Scientist: An exposed leucine sits among charged side chains on a helix of our target, the flavin prenyltransferase UbiX from the Terrabacteria group.

The target sequence is: MDSDRNRREEMRIIAGVTGATGVIMSYYLLKALKSIEGCEVYLILSDGAKLTWELESSIPLEEMVELADHVYDERDLAAPVSSGSFVTDGMIVLPCSMKTLAGIASGYAENLIVRAADVCMKEGRKVVLVPREMPFGKIHIRNMKEASELGCVIVPPVLTFYNSPGTIEDMINHIVGKILLQFGISYDKFIPWTGEPEKKC

The starting nanobody is: EVQLVESGGGLVQPGRSLTLSCAASGFTVSKYFMGWYRQAPGKQRELVAAIFHETSGYADSVKGRFTISRDNAKNSIYLQMNSLRPEDTALYYCAAKNLRRLSDFYWGQGTQVTVSS

The two are predicted to dock like this:
Amino acid sequence: MDSDRNRREEMRIIAGVTGATGVIMSYYLLKALKSIEGCEVYLILSDGAKLTWELESSIPLEEMVELADHVYDERDLAAPVSSGSFVTDGMIVLPCSMKTLAGIASGYAENLIVRAADVCMKEGRKVVLVPREMPFGKIHIRNMKEASELGCVIVPPVLTFYNSPGTIEDMINHIVGKILLQFGISYDKFIPWTGEPEKKC
Amino acid sequence: EVQLVESGGGLVQPGRSLTLSCAASGFTVSKYFMGWYRQAPGKQRELVAAIFHETSGYADSVKGRFTISRDNAKNSIYLQMNSLRPEDTALYYCAAKNLRRLSDFYWGQGTQVTVSS
């Protein structure tokens, strides 16, 4: 493939956003991805994501959408990301609803988000799922096991304290940093564990 | 021209029920995000319940008590409010937005709900 030395430096990341609390985390993910030179973002919004955004966020949905390079409705099954011949570096689903998790785990590709995840999995591309639910039911745990066995990486949006977070934003950026590590991406707002606690005032 | 007309507000005792209606003209409610917002004096306007295509959602403070519904034939949405509390006292607005085109919000004039303690 000589689509070339120049294109080896480019990244194409699919961002699926589904209807679970904490959709604001996708805003911080998109801001982080936008700061990466040569990274193109392909955003897919579910109806649930749009609804949850309006329920939870004071930030206009337009501001989040403007951070992406390409935007698709979950019903647009003709989008480039639905085809394995459209080469990407993988996909992040943040937040990943239990409905979307079930669709991915079972291979029921009713919408573009599940279809894009299916394409990434069969082409050997990384799929990171950020499932949000509390508590997890037995079926949710079973579906996470199935998705993991299909090759998905499960990154739950859990809190950490070794990084001495001072704000909710700090906690969200840590979760974003853990996600980006799966793609080998360094994120300056992520403070990794080094064996020493952060010394803060 | 887009118009949203709310009705059904009033004064009620705690624990009772009301149904709010919003009649829409100038667009098809089934194609738009439709929501009920409320604003108490001195507070910011907050989303209470919403419906978009086949998905509906509620603020935590009203889950299990309020139900949003849509009647496409009448081009209207409704808010069934059960087990009303004094904290539900507010001016209730119907709102609409085209989420596919990311339009501005369209707002009704509001209908007052007062729950006396």

How do they meet?

Colleague: Numbering runs sequentially along each chain, with no antibody scheme. That leucine is the target's L51, contacted by the binder's F33 and T55. Around it lie the target's D47, K50, E54 and L55. Every structure and effect on binding here is a computational judgment of a modelled interface, with nothing measured. Each trial is compared with the reference, the best design so far.

Scientist: The first trial changes G to A at position 57 in CDR2, where the glycine grazes the target's L51 and L55. How does it stack up against the reference?

Colleague: Behind it in predicted binding, so glycine stays. The variant has no reliable pose, though there may be too little room for even a methyl group.

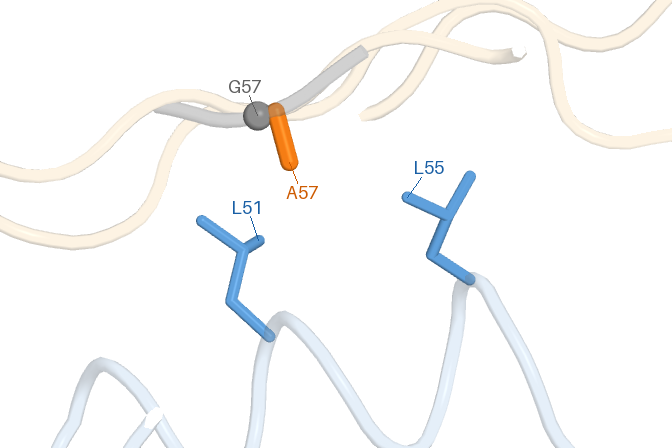
G to A at position 57 beside target L51 and L55, with the old side chain gray, the new one orange and target residues blue. Dashes in these pictures mark polar contacts in a single prediction; the description keeps to bonds found in a majority of the models.

Scientist: Take R to F at position 100 in CDR3, where the arginine sits near a like charge, the target's R75. Would you keep it or drop it?

Colleague: Either way; predicted binding hardly shifts, so the reference keeps arginine. The phenylalanine rests against target K50. Binder K97 gains a salt bridge to target E54 and binder L99 reaches target L61, but binder L102 loses target V65. These changes may offset one another.

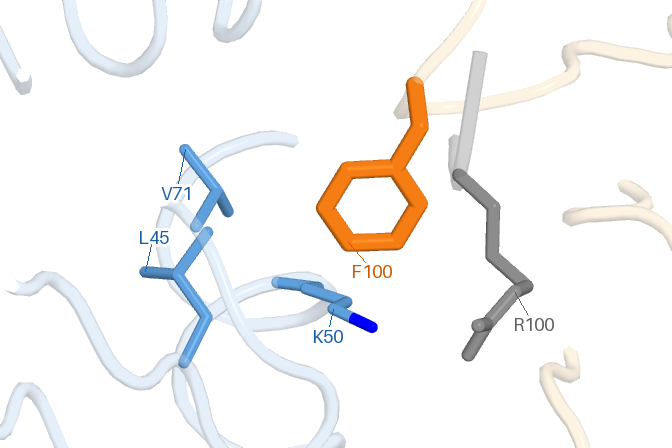
R to F at position 100, with the old binder laid onto the new pose beside target L45, K50 and V71.

Scientist: Is F to L at position 52 worth pursuing? This CDR2 phenylalanine lies against the target's D47 and K50.

Colleague: Yes, it is predicted to bind far better and becomes the reference. Leucine retains those contacts and also meets target L51. Its smaller, branched side chain probably fits the helix better than a flat ring.

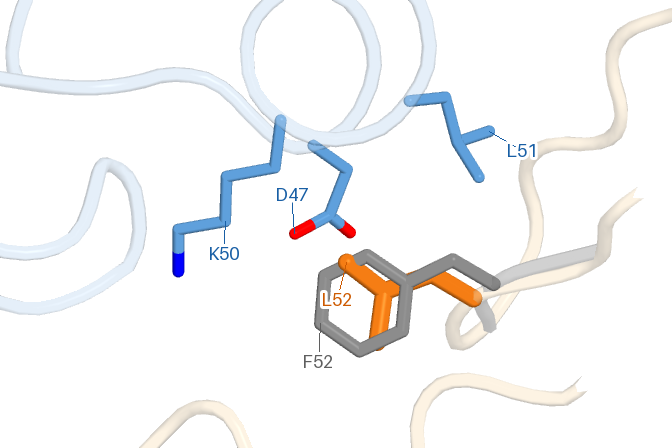
F to L at position 52, with target D47, K50 and L51.

Scientist: How does G to F at position 57 compare? The glycine still only brushes the target's L51 and L55.

Colleague: Far behind the reference in predicted binding, and the model cannot place it with confidence. Together with alanine, this suggests a tight space or a backbone shape that favors glycine.

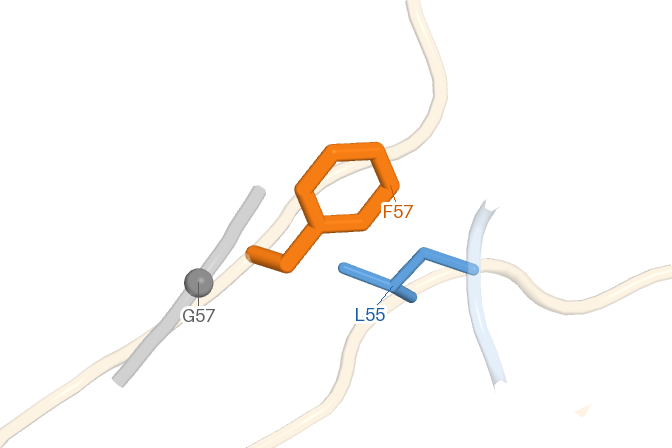
G to F at position 57, with target L55.

Scientist: The binder's I51, in CDR2, makes only glancing contact with the target's L51. Would you keep I to F at position 51?

Colleague: Drop it; predicted binding suffers badly. The contact remains marginal, so it doesn't explain the loss. The bulky ring might disturb the nanobody's own packing beneath the loop.

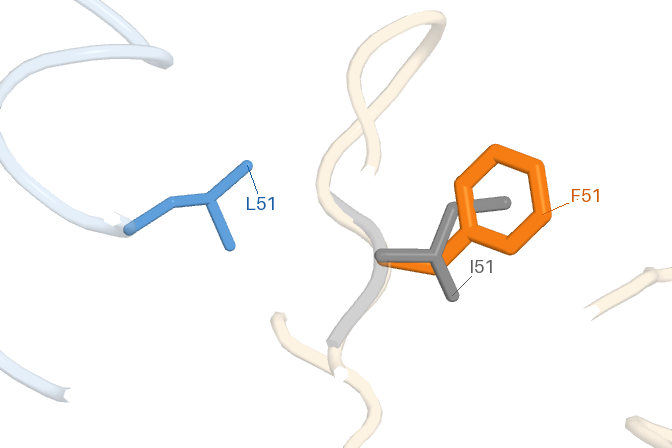
I to F at binder position 51, with target L51.

Scientist: Is I to L at position 51 worth pursuing, starting from that same light touch on target L51?

Colleague: Not for binding; the prediction is about unchanged, and isoleucine stays. Leucine also just skims the target, and its similar size and greasiness probably let it fill the same role.

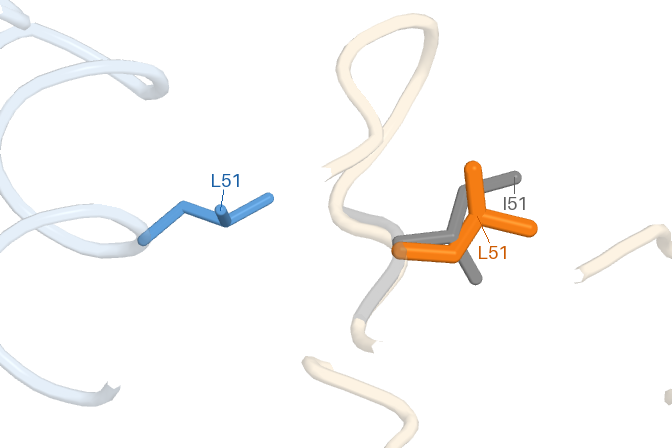
I to L at binder position 51, with target L51.

Scientist: Binder L52 contacts the target's D47, K50 and L51. Where does L to A at position 52 stand against the reference?

Colleague: Far behind on computed binding. No dependable pose emerges, but alanine is plausibly too short to cover the surface that leucine does.

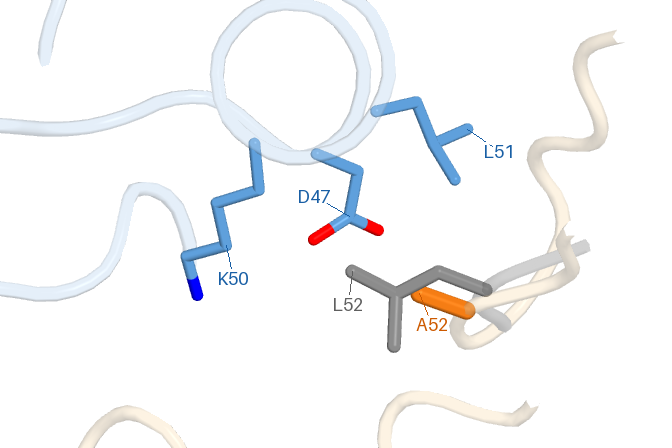
L to A at position 52, with target D47, K50 and L51.

Scientist: In CDR1, F33 presses against the target's L51 and E54. Do you keep or drop F to Y at position 33?

Colleague: Drop it; binding is expected to weaken. Tyrosine touches the same residues, so the contacts give no clear cause. Its hydroxyl may be costly to bury without a good hydrogen-bond partner.

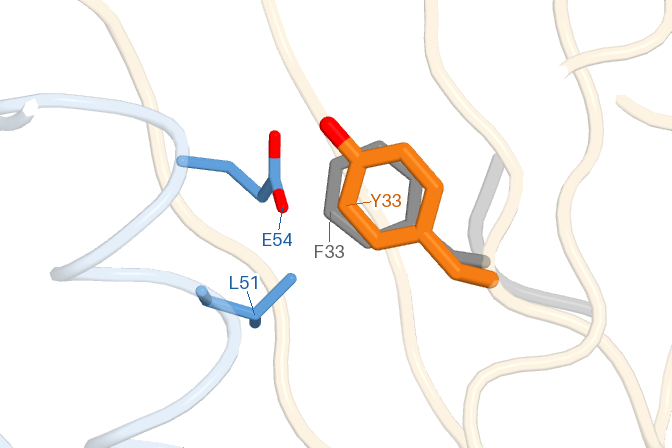
F to Y at position 33, with target L51 and E54.

Scientist: Does L to N at position 52 merit following up? It replaces the leucine lying on target D47, K50 and L51.

Colleague: No, it is predicted to bind far worse, and its placement is uncertain. Asparagine is near leucine in size but polar, which suggests that nonpolar character matters here too.

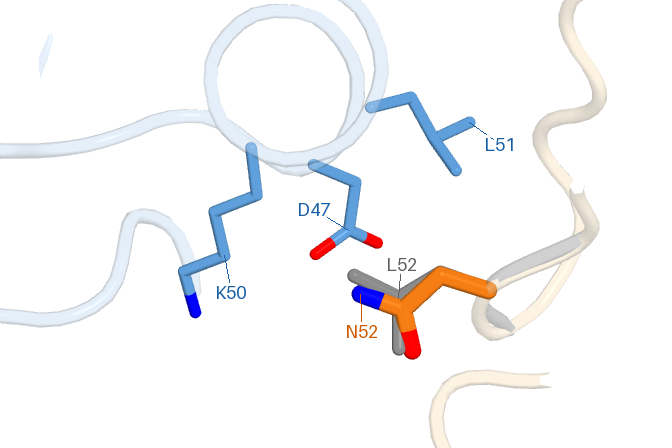
L to N at position 52, laid onto the earlier design's pose beside target D47, K50 and L51.

Scientist: And how does L to R at position 52 fare, replacing that same leucine against target D47, K50 and L51?

Colleague: Its predicted binding falls far behind the reference, with no trustworthy pose. Arginine could in principle pair with target D47, but it probably sacrifices snug packing and brings positive charge near target K50 and R75.

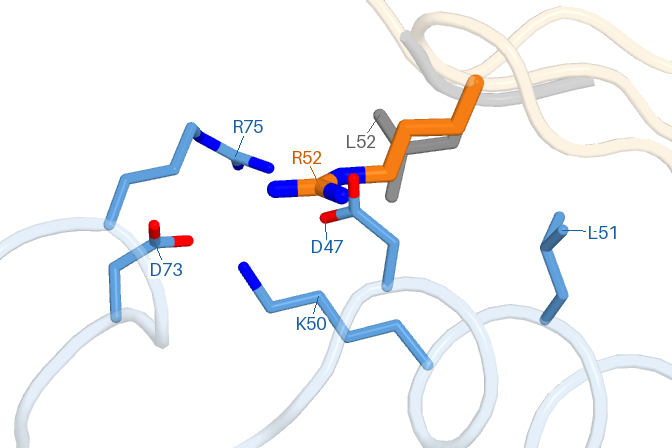
L to R at position 52, laid onto the earlier design's pose beside target D47, K50, L51, D73 and R75.

Scientist: In the current reference, binder R100 has no consistent contact with the target. Would you keep R to K at position 100?

Colleague: Either way; modelled binding is about level, and arginine remains. Lysine finds no lasting partner either, so exchanging these positive side chains probably changes little.

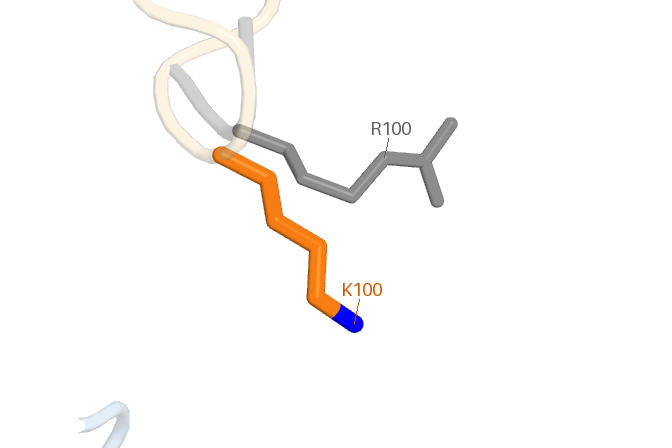
R to K at position 100, with no target residue close enough to draw.

Scientist: Is F to L at position 33 worth pursuing? The ring there covers target L51 and E54.

Colleague: No, it is predicted to bind worse. Leucine keeps those contacts and adds target K50, while binder K97 gains a salt bridge to target E54, so the contacts don't account for the decline. Taken with tyrosine, this suggests a preference for a broad, wholly nonpolar ring.

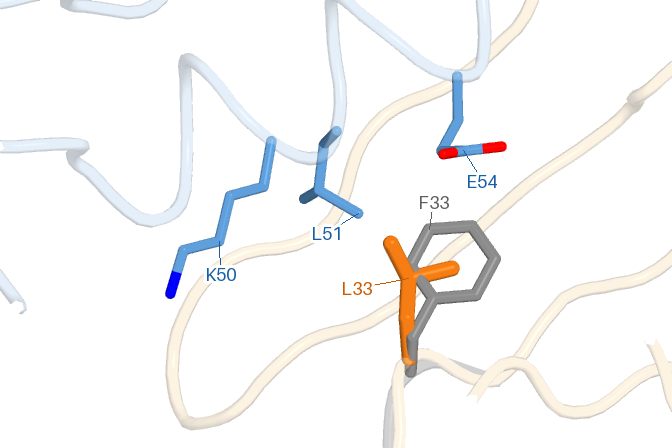
F to L at position 33, with target K50, L51 and E54.

Scientist: How does L to P at position 52 stack up? Again the leucine starts against target D47, K50 and L51.

Colleague: Far behind the reference in the binding prediction, and without a convincing pose. Proline lacks leucine's reach and constrains the backbone, which may distort CDR2.

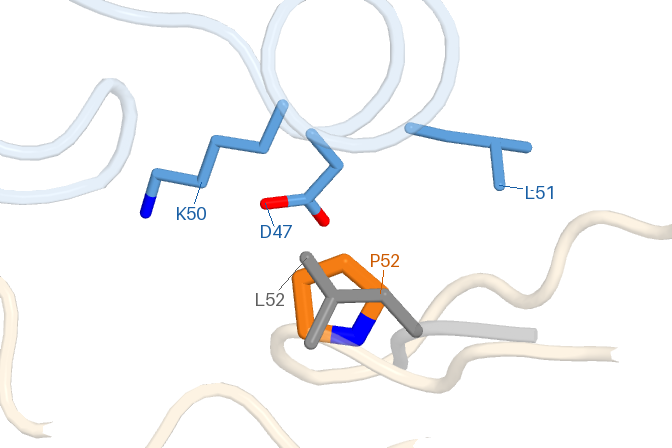
L to P at position 52, with target D47, K50 and L51.

Scientist: Binder S56, also in CDR2, scarcely reaches target L51. Would you keep or drop S to I at position 56?

Colleague: Keep it; predicted binding improves, making this the reference. Isoleucine still only grazes target L51, while binder R100 now rests against target D73. The local contacts don't explain the gain, but a beta-branched side chain may steady the loop or subtly shift the binder.

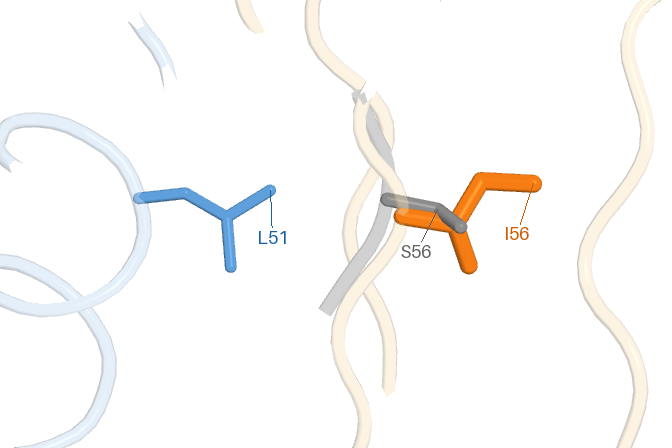
S to I at position 56, with target L51.

Scientist: In CDR3, L99 leans on the target's K50. Is L to M at position 99 worth pursuing?

Colleague: Yes, it is predicted to bind far better and becomes the reference. Methionine holds on to target K50 and extends to E54. Its longer, flexible chain probably settles along the carbon portions of those charged side chains.

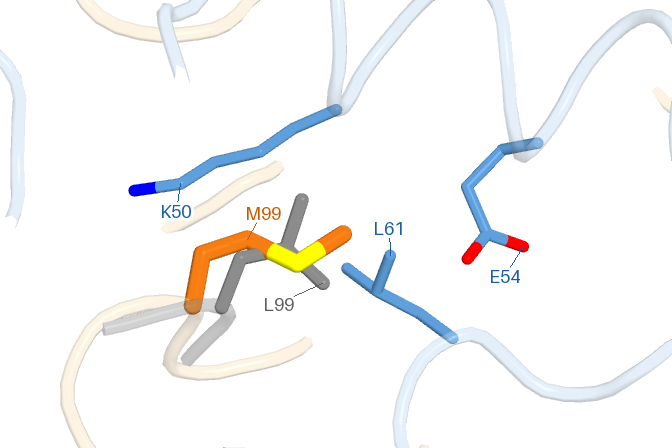
L to M at position 99, with target K50, E54 and L61.

Scientist: Which design comes out best overall?

Colleague: The one carrying three mutations: F to L at position 52, S to I at position 56 and L to M at position 99. It is predicted to bind far better than the start, with a confidently modelled interface.

Its sequence is: EVQLVESGGGLVQPGRSLTLSCAASGFTVSKYFMGWYRQAPGKQRELVAAILHETIGYADSVKGRFTISRDNAKNSIYLQMNSLRPEDTALYYCAAKNMRRLSDFYWGQGTQVTVSS

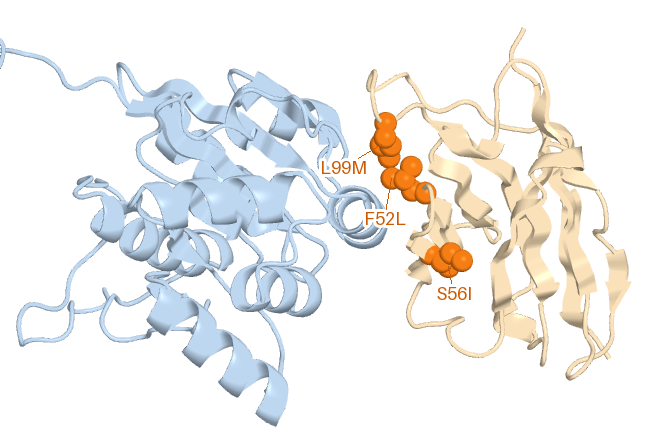
The whole final complex, with the target pale blue, the binder pale orange and side chains that differ from the start as orange spheres.

Scientist: So what does this target want from a binder?

Colleague: The predictions favor well-fitted nonpolar side chains along its helix, even against charged residues. In the final model, binder F33 covers target L51 and E54, and binder M99 lies along target K50 and E54. Binder L52 meets target D47 and K50, while binder A50 and T55 help cover target L51. Binder L47 and F105 add packing around target E54, and binder L102 sits against target L61, E62 and V65.

Polar contacts border that patch. Binder H53 hydrogen-bonds to target D47 and R75, and binder K97 pairs with target E62, though no trial tests either position. Binder R100 forms salt bridges to target D73 and D76 despite the nearby R75, but replacing it in earlier designs makes little predicted difference.

On the binder, the predictions favor phenylalanine at 33, leucine at 52, isoleucine at 56, glycine at 57 and methionine at 99, with isoleucine or leucine at 51. They argue against adding a side chain at 57, phenylalanine at 51, tyrosine or leucine at 33, and an aromatic, tiny, polar, positive or backbone-constraining replacement at 52.